Side-chain replacements in a minibinder against a DUF952 domain-containing protein

The site on this target, a DUF952 domain-containing protein from Actinomycetes, posed a problem of mixed chemistry. Aspartates and glutamates, which are costly to strip of water, surrounded a small nonpolar patch of glycine, alanine and phenylalanine, with an arginine at its edge. A binder had to accommodate all of these on one face. No assay was involved: every structure and binding outcome described here was a computed prediction.

Target sequence: MSEHLFHIALADDWEGAARFGEYEASTRAHTLDQIGFIHAATAEQLEHVLATVYGDVNLPLAVIVIDQDALRDAGVDVRWDERAGPSDTPGRWVPRIMGAVPLDPDIVVATIPLEKHGENWTVPDLSGYSVDEAAS

Starting minibinder, 70 residues: SEEARRNRLAPGYLVRQFGDDPEFLAKALVYAGRYLAAGGEEAQNRVLEDFLDDVDPLVRALKERRRAAR

Predicted starting complex, target first:
């Protein structure tokens, strides 16, 4: 399993959730309660997710860097599901966060604002974070 | 301030999480009306703070029910 998970959040959702000490949005359009999990990705998967899910979003986004072990220690499970269908998405396995993410700095280790240049989101340098072992 | 920014963003977040709950929606609509009627930024900020304080117990109860159902 990878040491870190990555989640793409609307910056406004991330900031709005801070009052409550935990975060429950899943995608641009869905919540944890609606679909049963919060979407996550490995570092190698982010470019594809930004292009396919967030390409037409012009609102501020951030990548949330999550320590998987710390998240599990807090009682939030992570399920690795096999990628559905044919895809350009790197890796065979996609992480899903099975509960709300506590806004604890041991769990949320970085919040990285994303930049959009023209129609394309730029993936930030994530080389300092662990590689997804389950997806290799 | 950081707290003021969070208070401006929290209602939108809550509507996205709990807007399908009838009691939450009813409160949100009352406060939306008060916000639109407020005369100036300071009055608007007070409406936001009052909304968040009023819904806080309801939000806590809704979160607990959802956790129990998982």
């Amino acid at each position: 399993m990878s040491e870190h998970l990555f989640h793409i959040a609307l910056a406004d959702d991330w900031e709005g959730a801070a009052r409550f000490g935990e975060y429950e949005a899943s995608t641009r359009a869905h919540t944890l309660d609606q679909i049963g999990f919060i979407h996550a990705a490995t570092a190698e998967q982010l470019e594809h997710v930004l292009a396919t899910v967030y390409g037409d979003v012009n609102l501020p986004l951030a990548v949330i860097v999550i320590d998987q072990d710390a998240l599990r220690d807090a009682g939030v499970d992570v399920r690795w599901d096999e990628r559905a269908g044919p895809s350009d998405t790197p890796g065979r396995w996609v992480p899903r966060i099975m509960g709300a993410v506590p806004l604890d700095p041991d769990i949320v280790v970085a919040t990285i604002p994303l930049e959009k240049h023209g129609e394309n989101w730029t993936v930030p340098d994530l080389s300092g974070y662990s590689v997804d072992e389950a997806a290799s | 301030s950081e707290e003021a920014r969070r208070n401006r963003l929290a209602p939108g977040y809550l509507v996205r999480q709990f807007g399908d709950d009838p009691e939450f929606l009813a409160k949100a609509l009352v406060y939306a009306g008060r916000y639109l009627a407020a005369g100036g930024e300071e009055a608007q900020n007070r409406v936001l703070e009052d909304f968040l304080d009023d819904v806080d117990p309801l939000v806590r109860a809704l979160k607990e029910r959802r956790r129990a159902a998982r």

The binder met the target with its first and third helices. Each mutant was made from, and compared with, the best design up to that point, called the parent sequence. All replacements were in the binder.

1. R5->Y replaced an arginine in helix 1 that formed a salt bridge with target E15. Predicted binding was about the same, and the parent sequence stayed. The tyrosine lay against E15, while binder R6 took over the salt bridge, which may explain why losing the charge at position 5 cost so little.

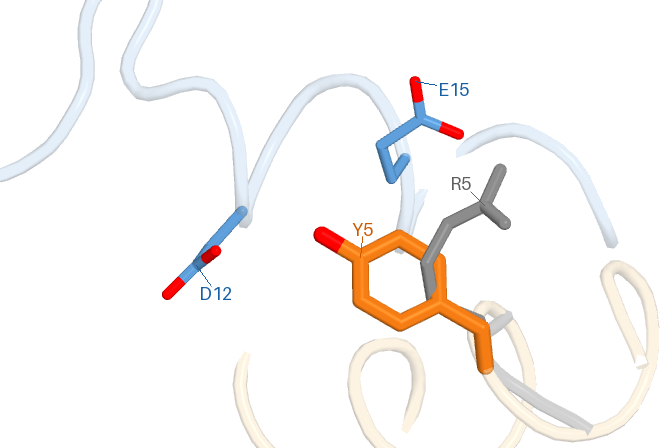
R5->Y beside target D12 and E15, with the old side chain in gray, the new one in orange and the target's residues in blue. The close-ups each come from a single predicted structure, whose polar contacts are dashed; the description keeps to bonds found in a majority of the models.

2. R67->L put leucine in place of a helix 3 arginine that paired with target E22. The mutant was a poorer predicted binder and was set aside. It could not be placed reliably on the target, so no new contacts could be read. Leucine cannot pair with a carboxylate, and the missing salt bridge was a plausible cause.

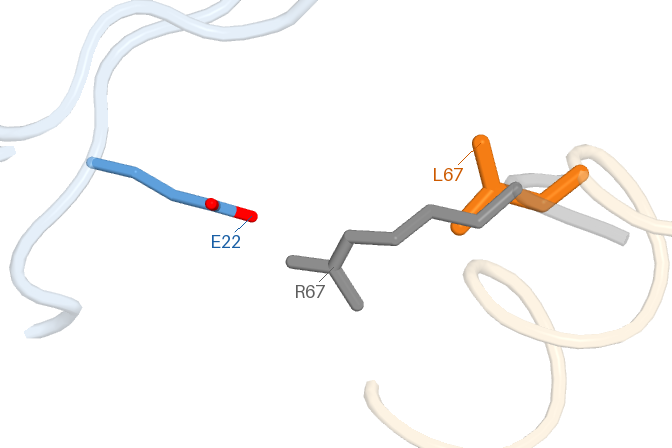
R67->L with target E22.

3. L9->R introduced a positive charge where a helix 1 leucine rested against target D12 and E15. The result was neither a better nor a poorer predicted binder, and it was not kept. The arginine formed salt bridges with both acids, but binder A10 and Y13 lost contact with target F20. The gain in charge pairing may have been offset by the loss of nonpolar packing.

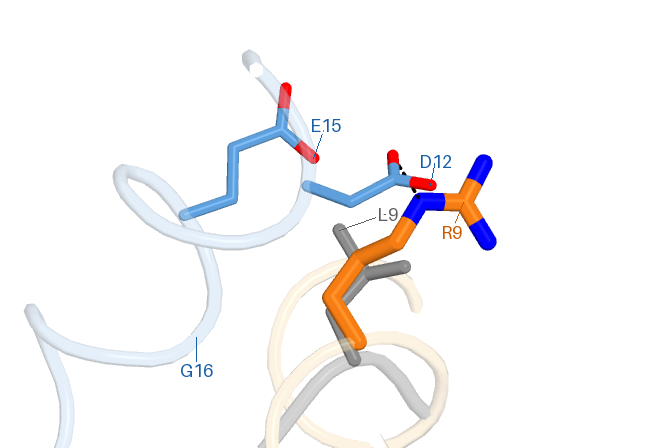
L9->R near target D12, E15 and G16.

4. Y13->N changed the helix 1 tyrosine that lay across target D13, G16, A17 and F20 and hydrogen-bonded to the backbone of target E24. This gave a far poorer predicted binder, and the tyrosine stayed. No dependable bound arrangement emerged. Asparagine was probably too short and polar to cover the patch around the target's glycine and alanine while also reaching the backbone beyond it.

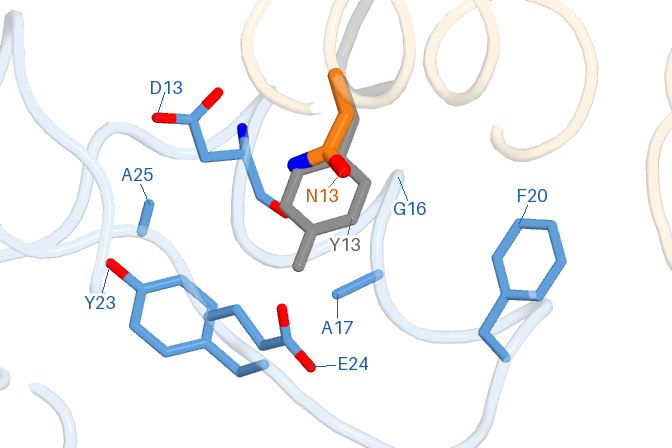
Y13->N among target D13, G16, A17, F20 and E24.

5. R5->Y/A10->Q altered the binder's partner for target E15 along with a helix 1 alanine that sat against target G16 and F20. The pair made a poorer predicted binder and was dropped. Binder Y5 only grazed target D12, and binder Q10 touched target G16 and R19. Elsewhere, binder N7 lost its hydrogen bond to target R19 and binder Y13 lost target F20, although binder D56 gained contact with both of those residues. Since R5->Y alone had been neutral, the glutamine was the likelier cause, perhaps being too large for a position so close to the target's helix.

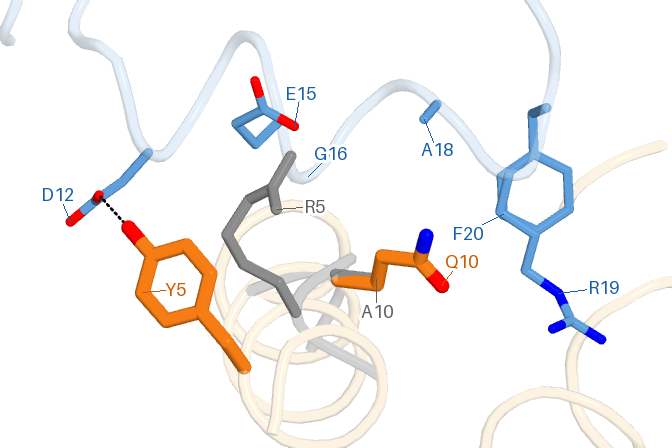
R5->Y/A10->Q with target D12, E15, G16, R19 and F20.

6. P11->V/D56->M replaced a proline in helix 1 and an aspartate in helix 3, neither of which touched the target consistently. The mutant was a better predicted binder and became the parent sequence. The valine still made no lasting contact, but the methionine settled against target F20, as did binder L52. Binder R6 left target A18, and binder D53 lost its salt bridge to target R19. Methionine suits an aromatic ring better than a carboxylate does, and removing a proline may have steadied helix 1, but the two effects were not separated.

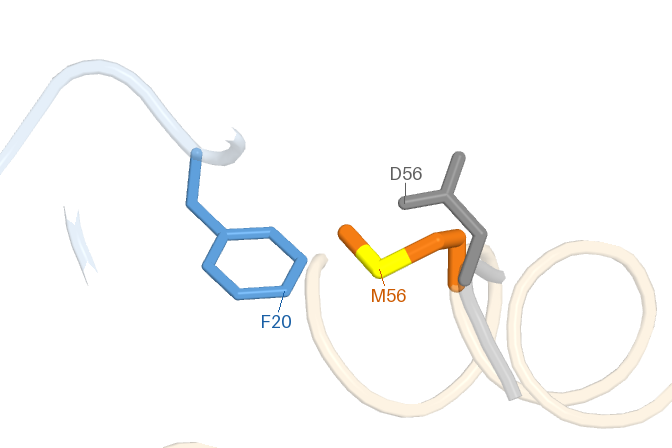
D56->M with target F20.

7. R5->Y/Y13->E exchanged the arginine paired with target E15 and the tyrosine that covered target D13, G16, A17 and F20. A much poorer predicted binder resulted, and neither replacement was retained. Its position on the target was too uncertain to assign contacts. The earlier single replacements pointed toward binder position 13, where glutamate would remove the ring and bring a negative charge to an already acidic surface.

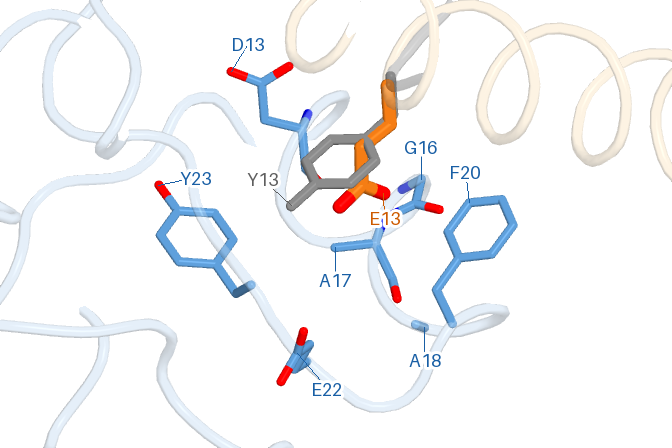
Y13->E, overlaid on the parent's pose, with target D13, G16, A17, F20 and E22.

8. R66->Q/R67->M neutralized neighboring arginines in helix 3, which formed salt bridges with target D33 and E22 respectively. Compared with the parent sequence, this was a poorer predicted binder, so both arginines remained. The glutamine still touched D33 without pairing charges, and the methionine found no stable partner. Together with R67->L, this suggested that positive charge was useful here, though the share owed to binder R66 was unresolved.

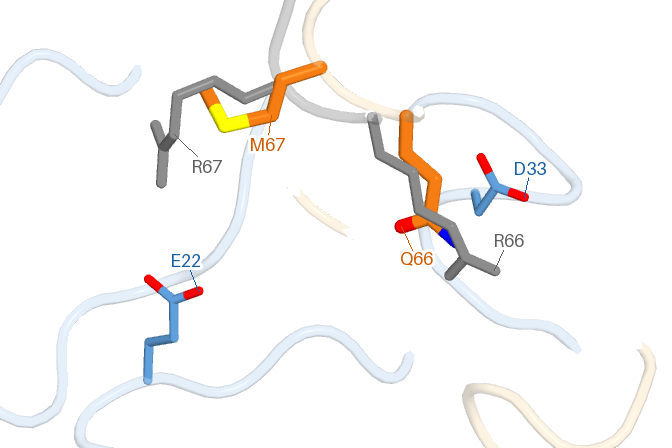
R66->Q/R67->M beside target E22 and D33.

9. Y13->F removed only the hydroxyl from the tyrosine that covered the nonpolar patch and bonded to the backbone of target E24. The mutant was a far poorer predicted binder and was discarded. The ring still lay on target D13, G16, A17 and F20, and it also reached target Y23, but the hydrogen bond was gone. Packing alone was apparently not enough. The hydroxyl probably fixed the ring's orientation and satisfied a backbone group that would otherwise be covered without a partner.

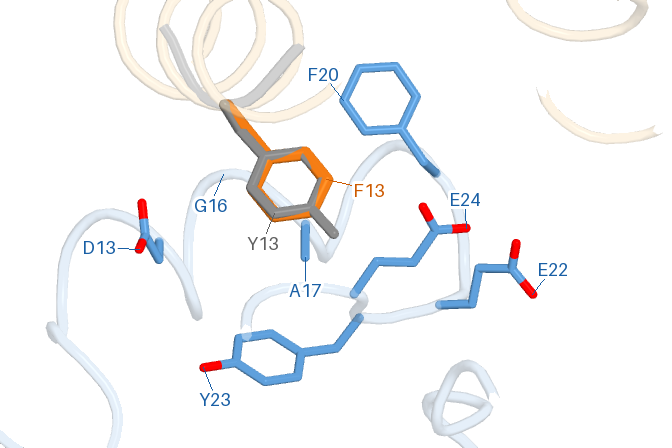
Y13->F among target D13, G16, A17, F20, Y23 and E24.

10. L14->F/R70->G enlarged a helix 1 residue touching target F20 and removed the side chain of the terminal arginine, which lay against target L32. As a predicted binder it was far poorer, and the parent sequence stood. It had no trustworthy placement on the target, so contacts could not explain the result. Crowding near F20 and loss of the terminal contact were both possible.

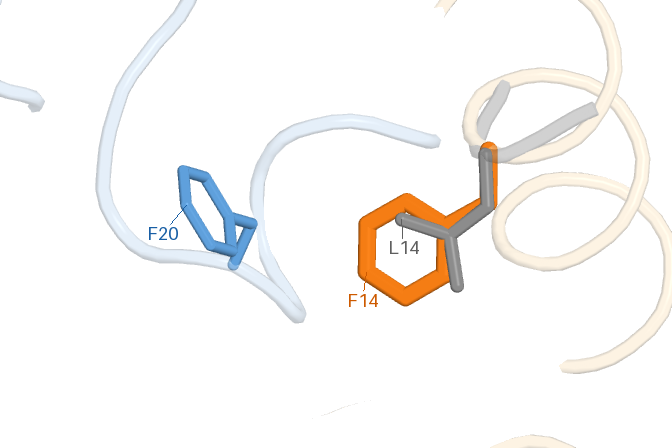
L14->F with target F20.

11. L14->S put a small polar residue in place of the same leucine beside target F20. This produced a better predicted binder, which was carried forward. The serine still touched F20, and binder V59 joined it as binder A10 and L52 withdrew from the ring. At target R19, binder D53 regained its salt bridge and binder N7 lost its hydrogen bond. A smaller side chain may have let F20 sit more comfortably between the binder's helices, a reading consistent with the preceding phenylalanine mutant.

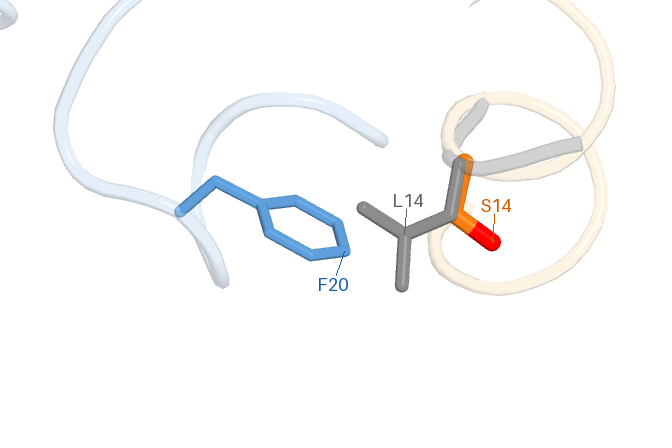
L14->S with target F20.

12. R5->Y/L9->A changed both the arginine paired with target E15 and the leucine, one turn along, that touched target D12 and E15. Together they gave a better predicted binder, the new parent sequence. The tyrosine lay against both acids and hydrogen-bonded to D12, while the alanine kept contact with E15. Binder E2 also no longer sat close to the like charge of target E15. Because R5->Y had been neutral in an earlier parent, the alanine may have made room for the ring, but L9->A was never tried alone.

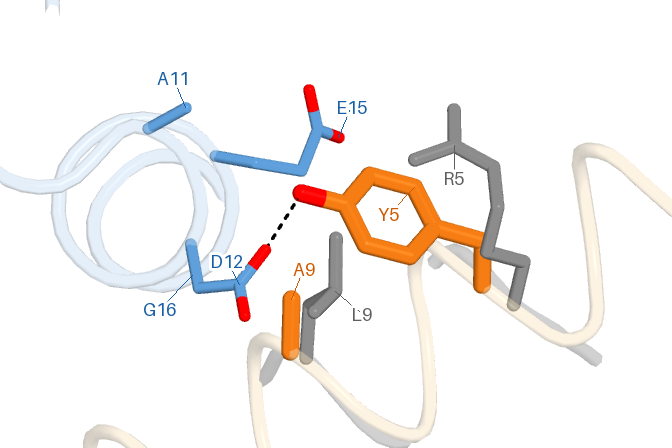
R5->Y/L9->A near target A11, D12, E15 and G16.

13. Y5->I/A9->R revisited those positions, replacing the tyrosine bonded to target D12 and the alanine touching target E15. The mutant was a poorer predicted binder and was not adopted. The arginine formed salt bridges with D12 and E15, but the isoleucine had no regular contact, and binder K63 lost a hydrogen bond to the backbone of target F20. As with L9->R, added salt bridges brought no net benefit, and here they seemingly failed to make up for the tyrosine.

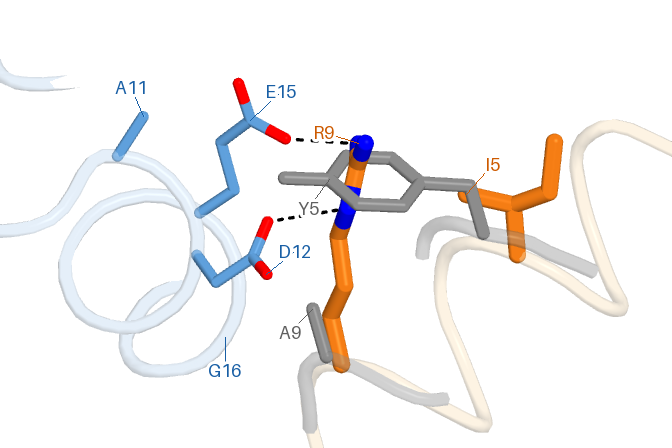
Y5->I/A9->R near target A11, D12, E15 and G16.

14. R16->H/R70->M replaced a helix 1 arginine paired with target D13 and the terminal arginine on target L32. The outcome was a poorer predicted binder, leaving the parent sequence unchanged. The histidine touched target T31 instead of pairing with D13, and the methionine merely brushed target G36, M98 and G99. Histidine is shorter than arginine and mostly uncharged at neutral pH, which would explain the lost salt bridge, although either replacement could have caused the decline.

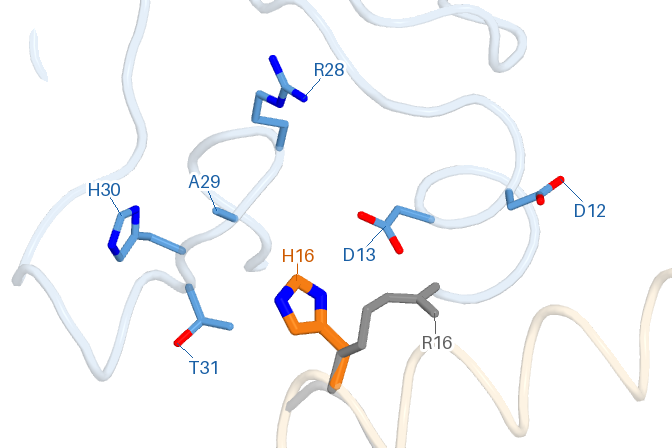
R16->H with target D12, D13, A29, H30 and T31.

15. R66->L/R70->K changed the arginine that lay against and paired with target D33, together with the one touching target L32. This was a far poorer predicted binder and went no further. The leucine stayed against D33 without a salt bridge, and the lysine made no persistent contact. Binder K63 lost its hydrogen bond to the backbone of target F20, and relief of a like-charge approach between binder D20 and target D33 did not compensate. Covering a carboxylate with hydrocarbon was probably costly, and charge alone did not preserve the terminal contact in this pair.

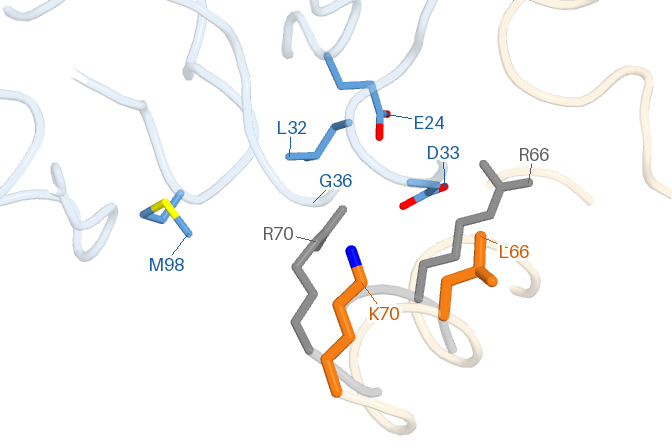
R66->L/R70->K with target E24, L32, D33, G36 and M98.

16. Y5->R/R16->T restored the original arginine in place of the tyrosine on target D12 and E15, and shortened the partner of target D13. It proved a poorer predicted binder, and both replacements were left behind. Binder R5 paired with E15 again but lacked the hydrogen bond to D12, while the threonine only skimmed target A29 and T31. Both mutants that removed binder R16 lost the D13 salt bridge, suggesting that it mattered, though neither isolated it.

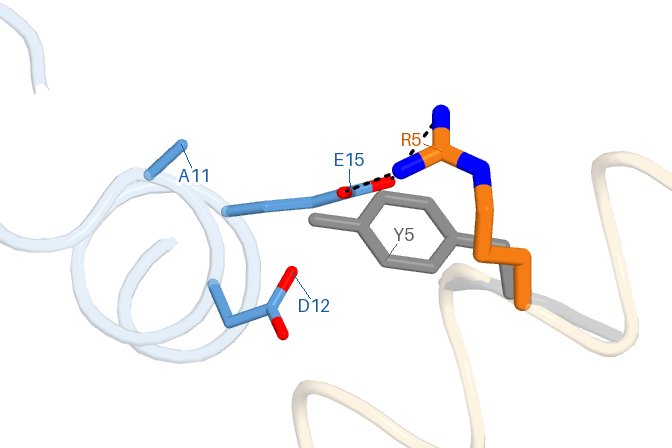
Y5->R beside target A11, D12 and E15.

17. K63->Y replaced a helix 3 lysine that formed salt bridges with target E22 and E24 and hydrogen-bonded to the backbone of target F20. The tyrosine made a poorer predicted binder, so the lysine was kept. The ring rested on F20 and E24, and binder M56 gained contact with target R19, but the lysine's polar interactions disappeared. A flexible, positively charged side chain appeared to suit the space between these glutamates better than added packing did.

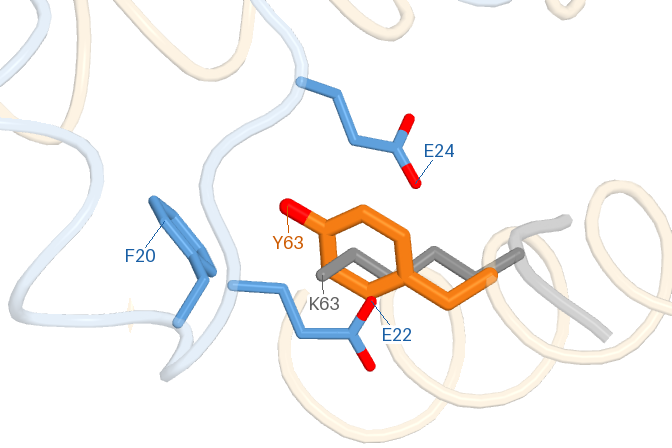
K63->Y among target F20, E22 and E24.

The best design overall was mutant 12, which carried R5->Y/L9->A/P11->V/L14->S/D56->M relative to the start. It was a far better predicted binder than the starting design, and its interface was modelled with confidence.

Final sequence: SEEAYRNRAAVGYSVRQFGDDPEFLAKALVYAGRYLAAGGEEAQNRVLEDFLDDVMPLVRALKERRRAAR

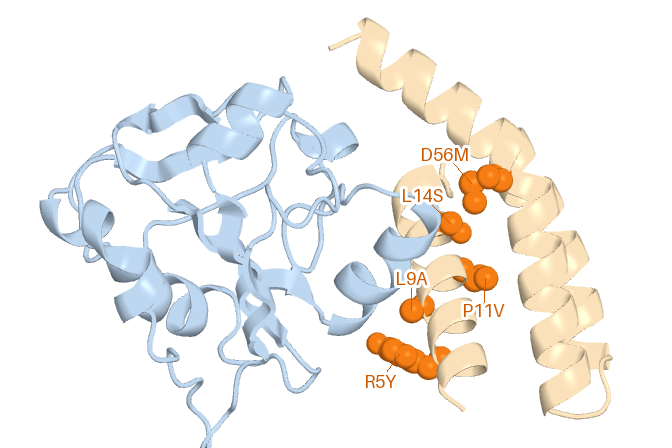
The whole final complex, with the target in pale blue, the binder in pale orange and the side chains that differ from the start as orange spheres.

At the center of this site, the predictions favored tyrosine at binder position 13, with its ring over target G16, A17 and F20 and its hydroxyl reaching the backbone of target E24. Around target F20 they favored a small serine at binder position 14, with binder M56 and V59 supplying nonpolar contact; the methionine was tested only alongside valine at binder position 11. Opposite target D12 and E15, the preferred combination was a hydrogen-bonding tyrosine at binder position 5 with alanine at position 9.

Along the rim, the predictions favored long, positively charged side chains: binder K63 for target E22 and E24, and binder R67 for target E22. Paired replacements gave less direct support to binder R16, R66 and R70, which met target D13, D33 and L32 respectively. The target's own R19 was matched by binder E49 and D53 in the final model. The changes to avoid were losing the ring or hydroxyl of binder Y13, exchanging the rim's established charge pairs for neutral side chains, and probably adding bulk at binder positions 10 and 14. Extra positive charge was not favored everywhere, since arginine at binder position 9 formed salt bridges without improving predicted binding.